Nanobody substitutions at the surface of the thioesterase PaaI

The starting design was a 124-residue nanobody that lay across helices and a strand near the N-terminus of its target, the acyl-coenzyme A thioesterase PaaI from Sphingorhabdus sp. SMR4y. All structures and binding effects here were computed, and nothing was measured.

Target sequence: MTDTIPDNLAKLIEADQAPLERLGITFVRAEPGIVILAMTVEDSMTNSHGNCHGGFLFALADTAFAYVLADESRPPATLQASISFTSAARLGETVKAMASISRSGRRAGFAEVRLNGADDRLIAHFQGAGIR

Starting nanobody: QVQLQESGGGLVQAGGSLRLSCTVSGRDEFINALGWFRQAAGKGREFVAAMLLVINKPYHTDSVKGRFTISKDSAKNTMYLQMNSLKPEDTAVYYCAHSNRIGSVTDESRYRNWGQGTQVTVSS

The two are predicted to dock like this:
């Protein structure tokens, strides 16, 4: 069974039901400073060669980023982010996004997200700044 | 592979109560929701109730709100459906199932593994 998560994160997940379903997000784990989500690449996410569009990978990463920075007061808004794609994610592949806090302050937070596919192959690396 | 086993079905008179159990076994880090569905004879399978585990939030279809309560016991890996004030139209085979997604817990197509079902019969 899934561990209990912080109240603000639970509220955010409840509020996000529509986009979470549209992306097909799986919750894997949360612990202090770390959130792991997953997404399996569906046909609607791919180009004609079966590779996941980078926009979906960005959306997965941005979701994990927002969740790792959620706190007691409010979730952050993404201010800036960048992503580097290192491998394609293929149709049917499950991509895990592990977000980890780089620095978290009262008004701003910084986190990275690593996206890994099968056999821990690095798909992408995301970094961002959020404002509370 | 996740395996699910229902129990607690049976025959009961209208106005009575039953408690269904769904025991979950096997290895799967991705169990995000557990749901109850039912299928009356000659009809399609319909959503009854679900628990979104990550936020501990229950969902119930309108026709059972106030009468049925979904709950869980994490130590026993078991989900329950307490069914009160039963009506003849609640007669169906009840199935439990699991989903690896945190969205759309009421959508049957999101559920991956299913139990074999348990019969609930409500006599007038």
């Amino acid at each position: 069974m899934t561990d209990t998560i912080p109240d603000n994160l639970a509220k955010l997940i409840e509020a996000d039901q529509a986009p979470l379903e549209r992306l097909g997000i799986t919750f894997v784990r949360a612990e202090p400073g770390i959130v792991i989500l997953a997404m399996t690449v569906e046909d609607s996410m791919t180009n004609s060669h079966g590779n996941c569009h980078g926009g979906f990978l960005f959306a997965l990463a941005d979701t994990a980023f927002a969740y790792v920075l959620a706190d007691e007061s409010r979730p952050p808004a993404t201010l800036q982010a960048s992503i580097s794609f290192t491998s394609a994610a293929r149709l049917g592949e499950t991509v895990k996004a592990m977000a980890s806090i780089s620095r978290s302050g009262r008004r701003a937070g910084f986190a990275e997200v690593r996206l890994n596919g099968a056999d821990d192959r690095l798909i992408a690396h995301f970094q961002g700044a959020g404002i509370r | 592979q996740v395996q699910l086993q229902e129990s607690g079905g049976g025959l009961v008179q209208a106005g009575g109560s039953l408690r269904l159990s769904c025991t979950v076994s096997g290895r799967d880090e991705f169990i995000n929701a557990l749901g109850w569905f039912r299928q009356a004879a000659g009809k399609g399978r319909e959503f009854v109730a679900a628990m979104l585990l990550v936020i501990n939030k229950p969902y119930h279809t309108d026709s059972v709100k106030g009468r049925f309560t979904i709950s869980k016991d994490s130590a026993k890996n078991t989900m329950y459906l307490q069914m009160n004030s039963l009506k003849p139209e609640d007669t169906a085979v009840y199935y439990c199932a699991h989903s690896n997604r945190i969205g759309s817990v009421t959508d049957e197509s999101r559920y991956r593994n299913w139990g074999q079902g348990t019969q609930v019969t409500v006599s007038s």

Numbering is sequential along each chain, not by an antibody scheme. In CDR1, Phe30 and Asn32 met the target strand Thr26–Val28. In CDR2, Val54 and Ile55 covered target Ile13, and Lys57 paired with target Glu14. CDR3 set Ile102 against target Leu20, Ile25 and Phe27, with Arg101 and Arg110 facing target Glu21.

Step 1 was Val54Met + Asn100His. Val54 had touched target Ile5, Ile13 and Phe27, and Asn100 had a backbone hydrogen bond to target Thr26. Predicted affinity was higher, and this variant became the template for further substitutions. Met54 bonded backbone to backbone with target Ile5, while His100 only grazed Thr26. Neither substitution could be credited alone.

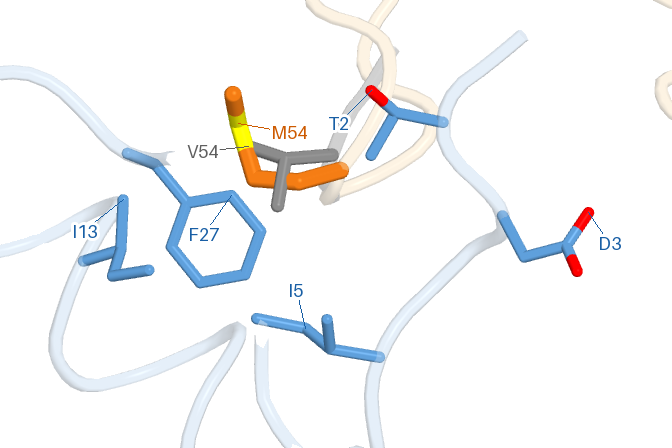
Val54Met beside target Ile5, Ile13 and Phe27, with the old side chain gray, the new one orange and target residues blue. Dashes in these pictures mark polar contacts in a single prediction; some don't hold up in repeat predictions, and the text doesn't count them.

Step 2, Met54Val + Gly103Ala, changed the methionine on target Ile5 and Phe27 and a glycine whose backbone bonded to target Glu21. It scored below the template. Ala103 rested on target Gln17 and Glu21, but hydrogen bonds to Ile5, Gln17 and Glu21 disappeared, which may have mattered in this background.

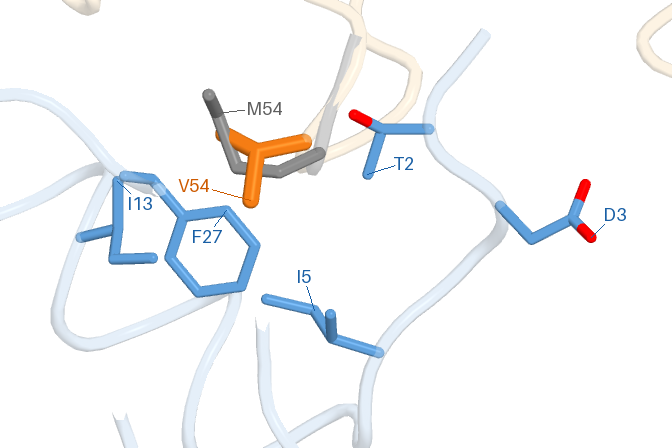
Met54Val near target Ile5, Ile13 and Phe27.

In step 3, Glu29Asp + Lys57Arg + Arg101Ile altered salt-bridging residues: Glu29 had paired with target Lys96, Lys57 with target Glu14, and Arg101 with target Glu21 and Glu42. Predicted affinity was far lower, with no reliable binding pose. Removing a positive charge beside the glutamates was one plausible cause.

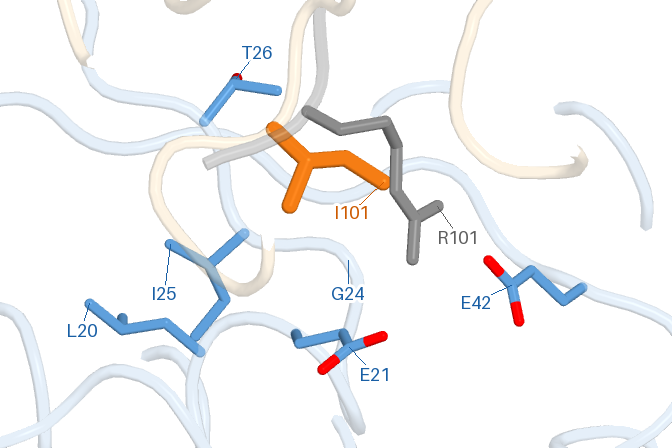
Arg101Ile with target Glu21, Gly24 and Glu42.

Step 4 was Ile55Lys + Asn56Ala + Ser104Lys. Ile55 had nestled against target Ala10, Ile13 and Glu14, Asn56 had brushed target Thr4, and Ser104 had bonded to target Glu21. The variant scored far below the template and could not be placed with confidence. A charge in Ile55's largely nonpolar seat may have been costly.

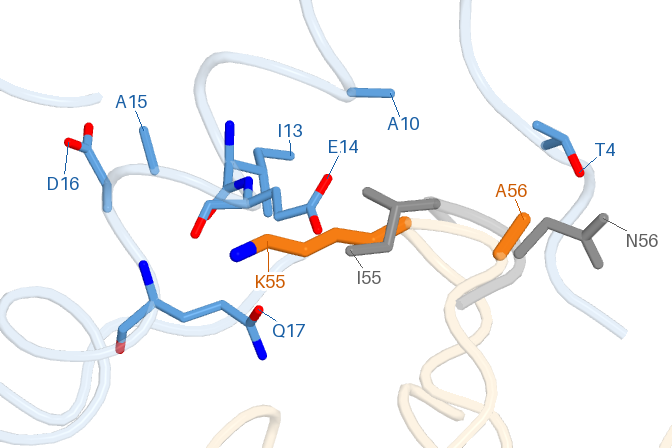
Ile55Lys + Asn56Ala laid onto the template's pose, near target Thr4, Ala10, Ile13 and Glu14.

Step 5 combined Phe30Glu + Met54Val + Gly103Ile. Phe30 had covered target Val28, Ala38, Thr94 and Lys96, while Met54 and Gly103 had bonded to target Ile5 and Glu21, respectively. Predicted affinity was much lower, and the pose was uncertain. Losing the aromatic ring or crowding the CDR3 loop could each have contributed.

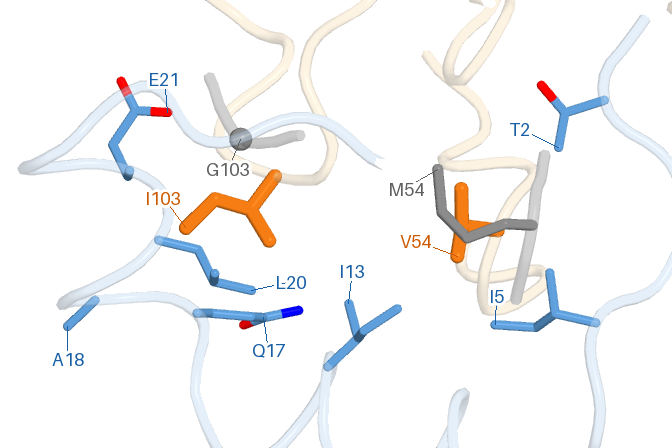
Met54Val + Gly103Ile among target Ile5, Ile13, Gln17 and Glu21.

Step 6, Leu34Lys + Tyr59Arg + Arg110Lys, replaced a contact with target Met1, a hydrogen bond to target Gln17 and a salt bridge to target Glu21, in that order. It scored far below the template, without a dependable pose. The side chain at Leu34's position usually points into a nanobody's core, so lysine may have disturbed the fold.

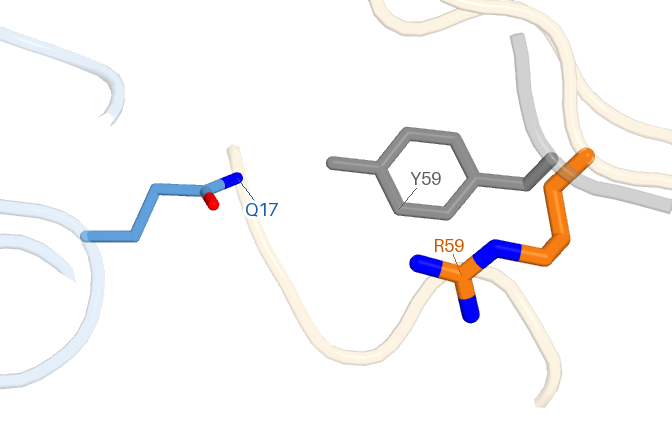
Tyr59Arg next to target Gln17.

Step 7 was Ile102Val + Gly103Ala + Ser104Gly. In the template, Ile102 lay on target Ile13 and Leu20 and bonded to Gln17, and the other two bonded to target Glu21. Predicted affinity was higher, making this the new template. Val102 touched target Leu20, Ile25 and Phe27 and paired backbones with Ile25, while Ala103 fitted against target Gln17, Leu20 and Glu21. His100 gained a backbone bond to target Thr26. Together, the compact residues probably let the loop sit more snugly.

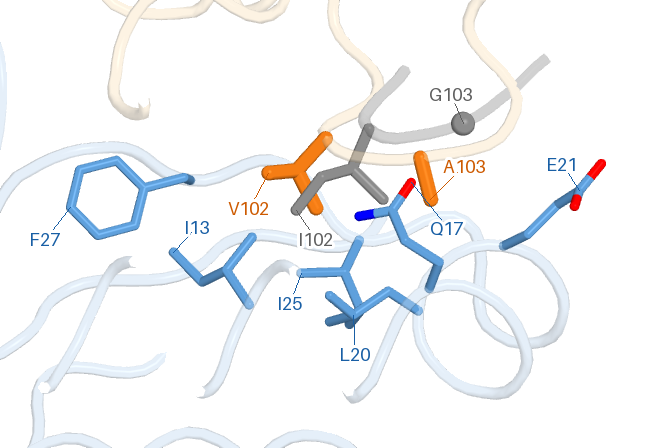
Ile102Val + Gly103Ala with target Gln17, Leu20, Glu21, Ile25 and Phe27.

Step 8 introduced Phe30Trp + Ile31Phe. Phe30 had rested on target Thr26, Val28 and Lys96, and Ile31's backbone had bonded to target Thr2. The pair scored below the template. Phe31 kept that bond and Trp30 also reached target Ala38 and Thr94, but Glu29 lost its salt bridge to target Lys96. The larger rings may have displaced their neighbors.

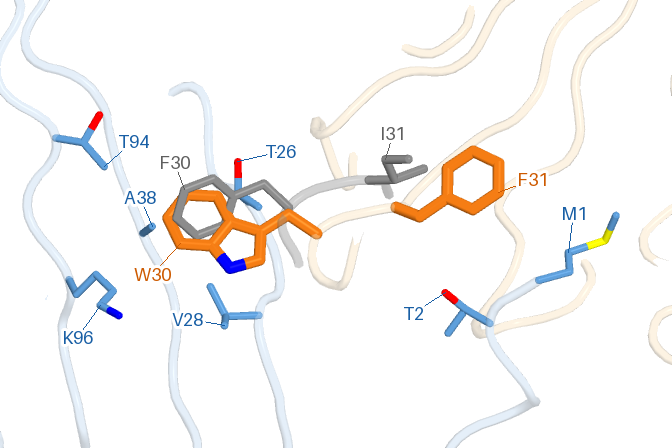
Phe30Trp + Ile31Phe near target Thr2, Val28, Ala38 and Lys96.

In step 9, Glu29Arg + Gly104Leu changed the partner of target Lys96 and a glycine that skimmed target Gln17 and Glu21. Predicted affinity was far lower, and no convincing complex emerged. Arginine could have repelled the lysine, although leucine's bulk was another candidate.

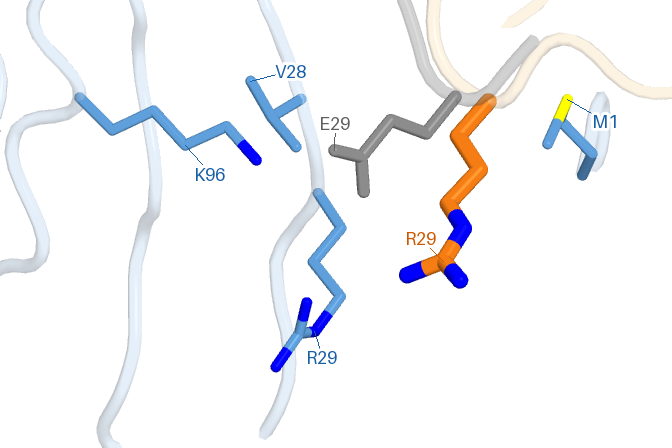
Glu29Arg beside target Val28, Arg29 and Lys96.

Step 10 was Asn32Gln + His100Leu. Asn32 had touched target Thr26 and Phe27, bonding to the latter's backbone, and His100 had bonded to target Thr26. This scored far below the template. Gln32 kept its hydrogen bond but lost the packing against Phe27, and Leu100 hardly reached Thr26. New salt bridges to target Glu21 apparently could not offset a looser fit along the strand.

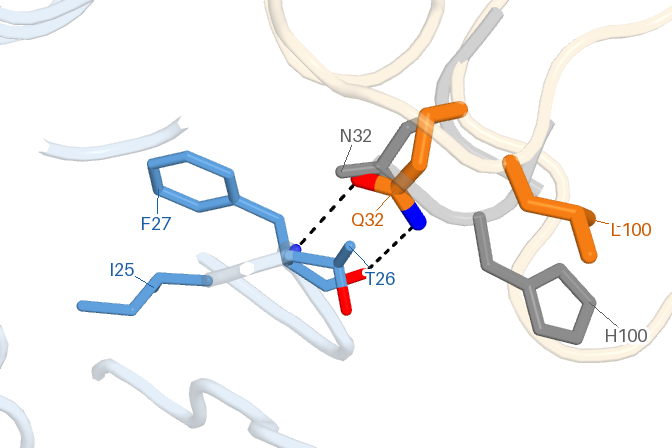
Asn32Gln + His100Leu along target Ile25, Thr26 and Phe27.

Step 11 brought Lys57Arg + Gly104Trp + Arg110Met. Lys57 had paired with target Glu14, Gly104 had skimmed target Gln17 and Glu21, and Arg110 had just reached target Glu42. Predicted affinity was much lower, with the placement unresolved. Tryptophan may have been too large for the loop, though it was not tested alone.

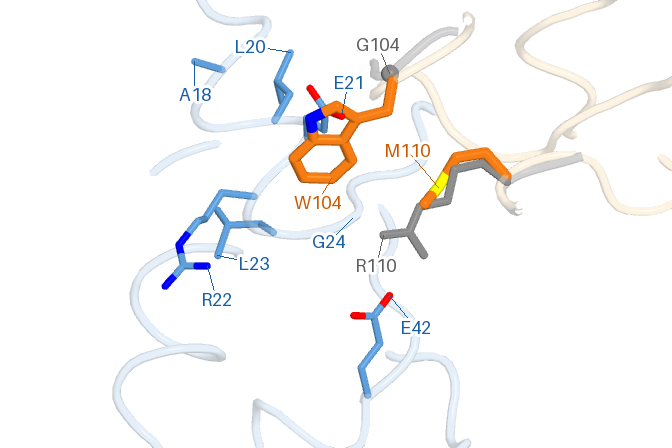
Gly104Trp + Arg110Met laid onto the template's pose, near target Leu20, Glu21 and Glu42.

Step 12 was Ile31Met + Met54Val + Arg110Lys. Ile31 and Met54 had made backbone bonds to target Thr2 and Ile5, and Arg110 had grazed target Glu42. The variant scored above the template and replaced it. Val54 touched target Phe27, while Met31 and Lys110 had no lasting target contact. The contacts did not explain the gain.

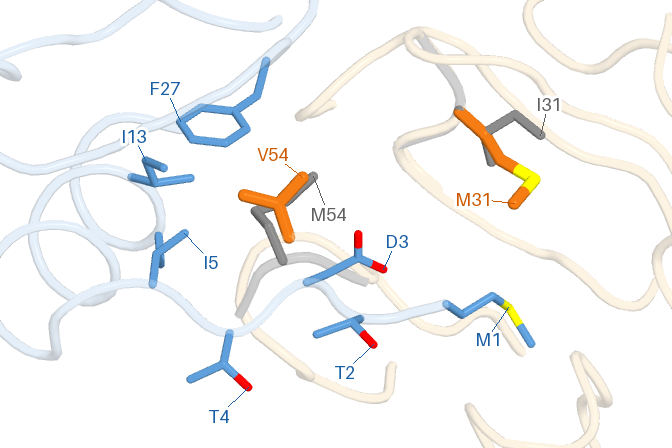
Met54Val + Ile31Met near target Thr2, Ile5 and Phe27.

Step 13 combined Leu52Trp + Arg101Leu + Ala103Ser. Leu52 had brushed target Gln17, Arg101 had met target Gly24 and Glu42, and Ala103 had sat against target Gln17, Leu20 and Glu21. Predicted affinity was far lower, with no trustworthy pose. As in step 3, losing Arg101's charge pairing was a possible reason.

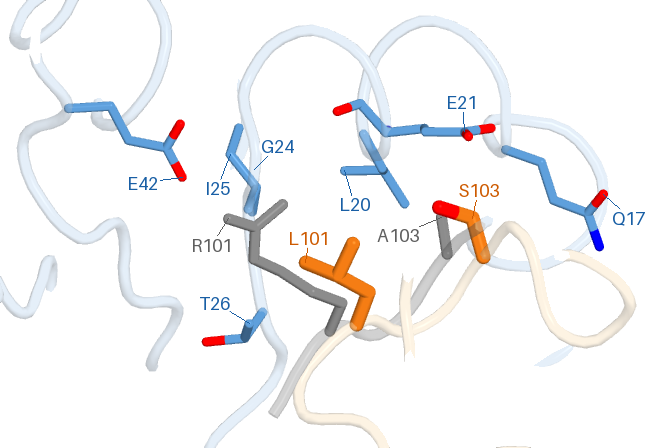
Ala103Ser + Arg101Leu with target Gln17, Leu20, Glu21 and Glu42.

Step 14, Phe30Val + Ala103Tyr + Gly104Lys, replaced the ring on target Thr26, Val28, Thr94 and Lys96 and both small residues facing target Gln17 and Glu21. It scored far below the template and found no clear binding position. Less coverage of the strands and more bulk against the helix might both have hurt.

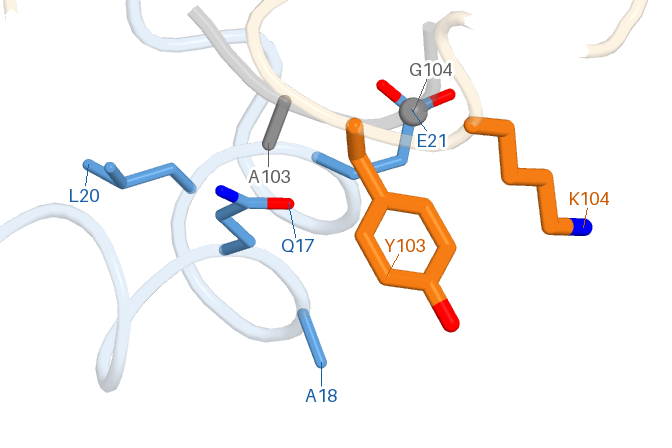
Ala103Tyr + Gly104Lys beside target Gln17, Ala18, Leu20 and Glu21.

Step 15 was Gly104Ser + Arg112Gly. Gly104 had lightly touched target Gln17 and Glu21, and Arg112 had no consistent target partner. Predicted affinity was much lower, even though Ser104 gained a hydrogen bond to target Glu21. The contacts left this unexplained, but either substitution could have changed the loop's preferred shape.

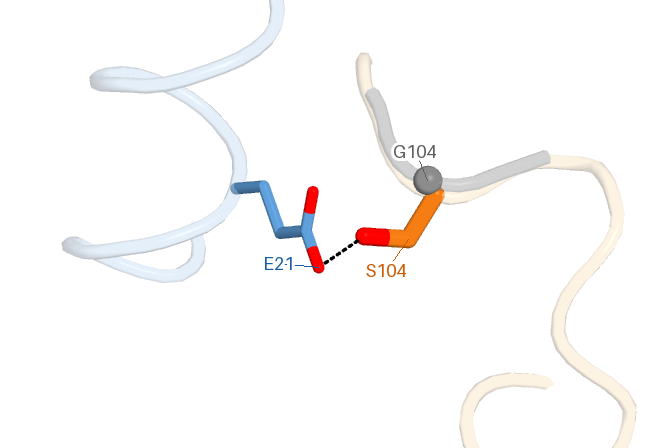
Gly104Ser next to target Glu21.

Step 16 introduced Phe30Tyr + Tyr59Leu + Gly104Gln. Phe30 had covered the patch around target Val28, while Tyr59 and Gly104 had marginal contact with target Gln17. The result scored below the template. Tyr30 added target Ala38 and Gln104 engaged target Glu21, but Val102 lost its hold on target Gln17 and Leu20, suggesting that CDR3 had shifted.

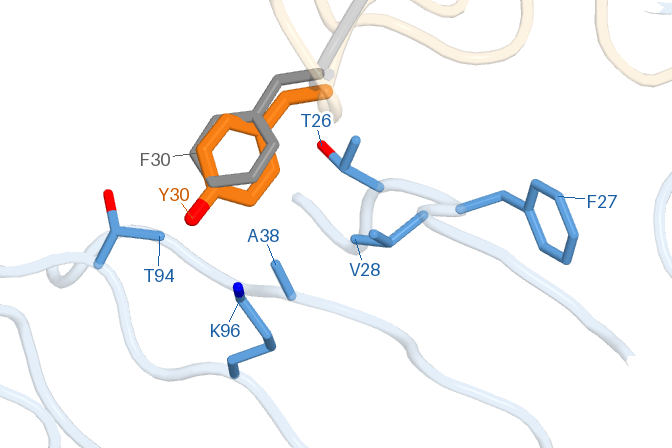
Phe30Tyr over target Thr26, Val28, Ala38, Thr94 and Lys96.

The best design was the template from step 12, with far higher predicted affinity than the start and a confidently modelled interface. It carried Ile31Met + Asn100His + Ile102Val + Gly103Ala + Ser104Gly + Arg110Lys, position 54 having returned to valine.

Final nanobody: QVQLQESGGGLVQAGGSLRLSCTVSGRDEFMNALGWFRQAAGKGREFVAAMLLVINKPYHTDSVKGRFTISKDSAKNTMYLQMNSLKPEDTAVYYCAHSHRVAGVTDESKYRNWGQGTQVTVSS

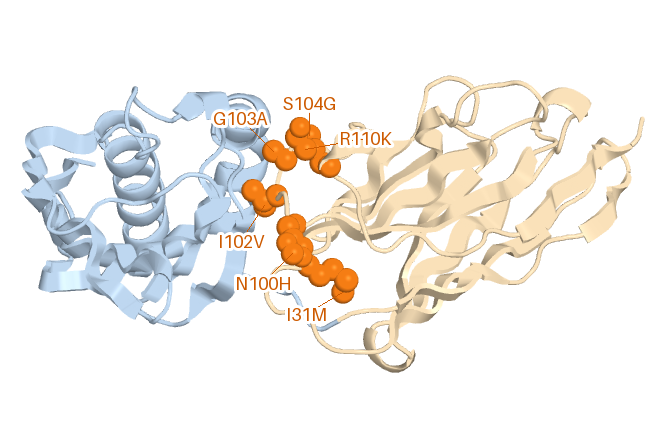
The final complex, with the target pale blue, the binder pale orange and side chains that differ from the start as orange spheres.

Against this target, the predictions favored a compact CDR3 tip: Val102 on target Leu20, Ile25 and Phe27, followed by small Ala103 and Gly104. They also favored Phe30 over target Val28, with Asn32 and the His100 backbone bonding to that strand, and nonpolar side chains at binder positions 54 and 55. Complementary charges ringed this center, with binder Glu29, Lys57 and Arg101 meeting target Lys96, Glu14 and Glu42, respectively.

The predictions disfavored variants with bulk at binder positions 103 or 104, charge at 30, 34 or 55, a reversed charge at 29, or a nonpolar residue at 101. Extra contacts from a larger ring at 30 came with no predicted gain. Because substitutions always came in groups, these preferences for individual positions remained inferences.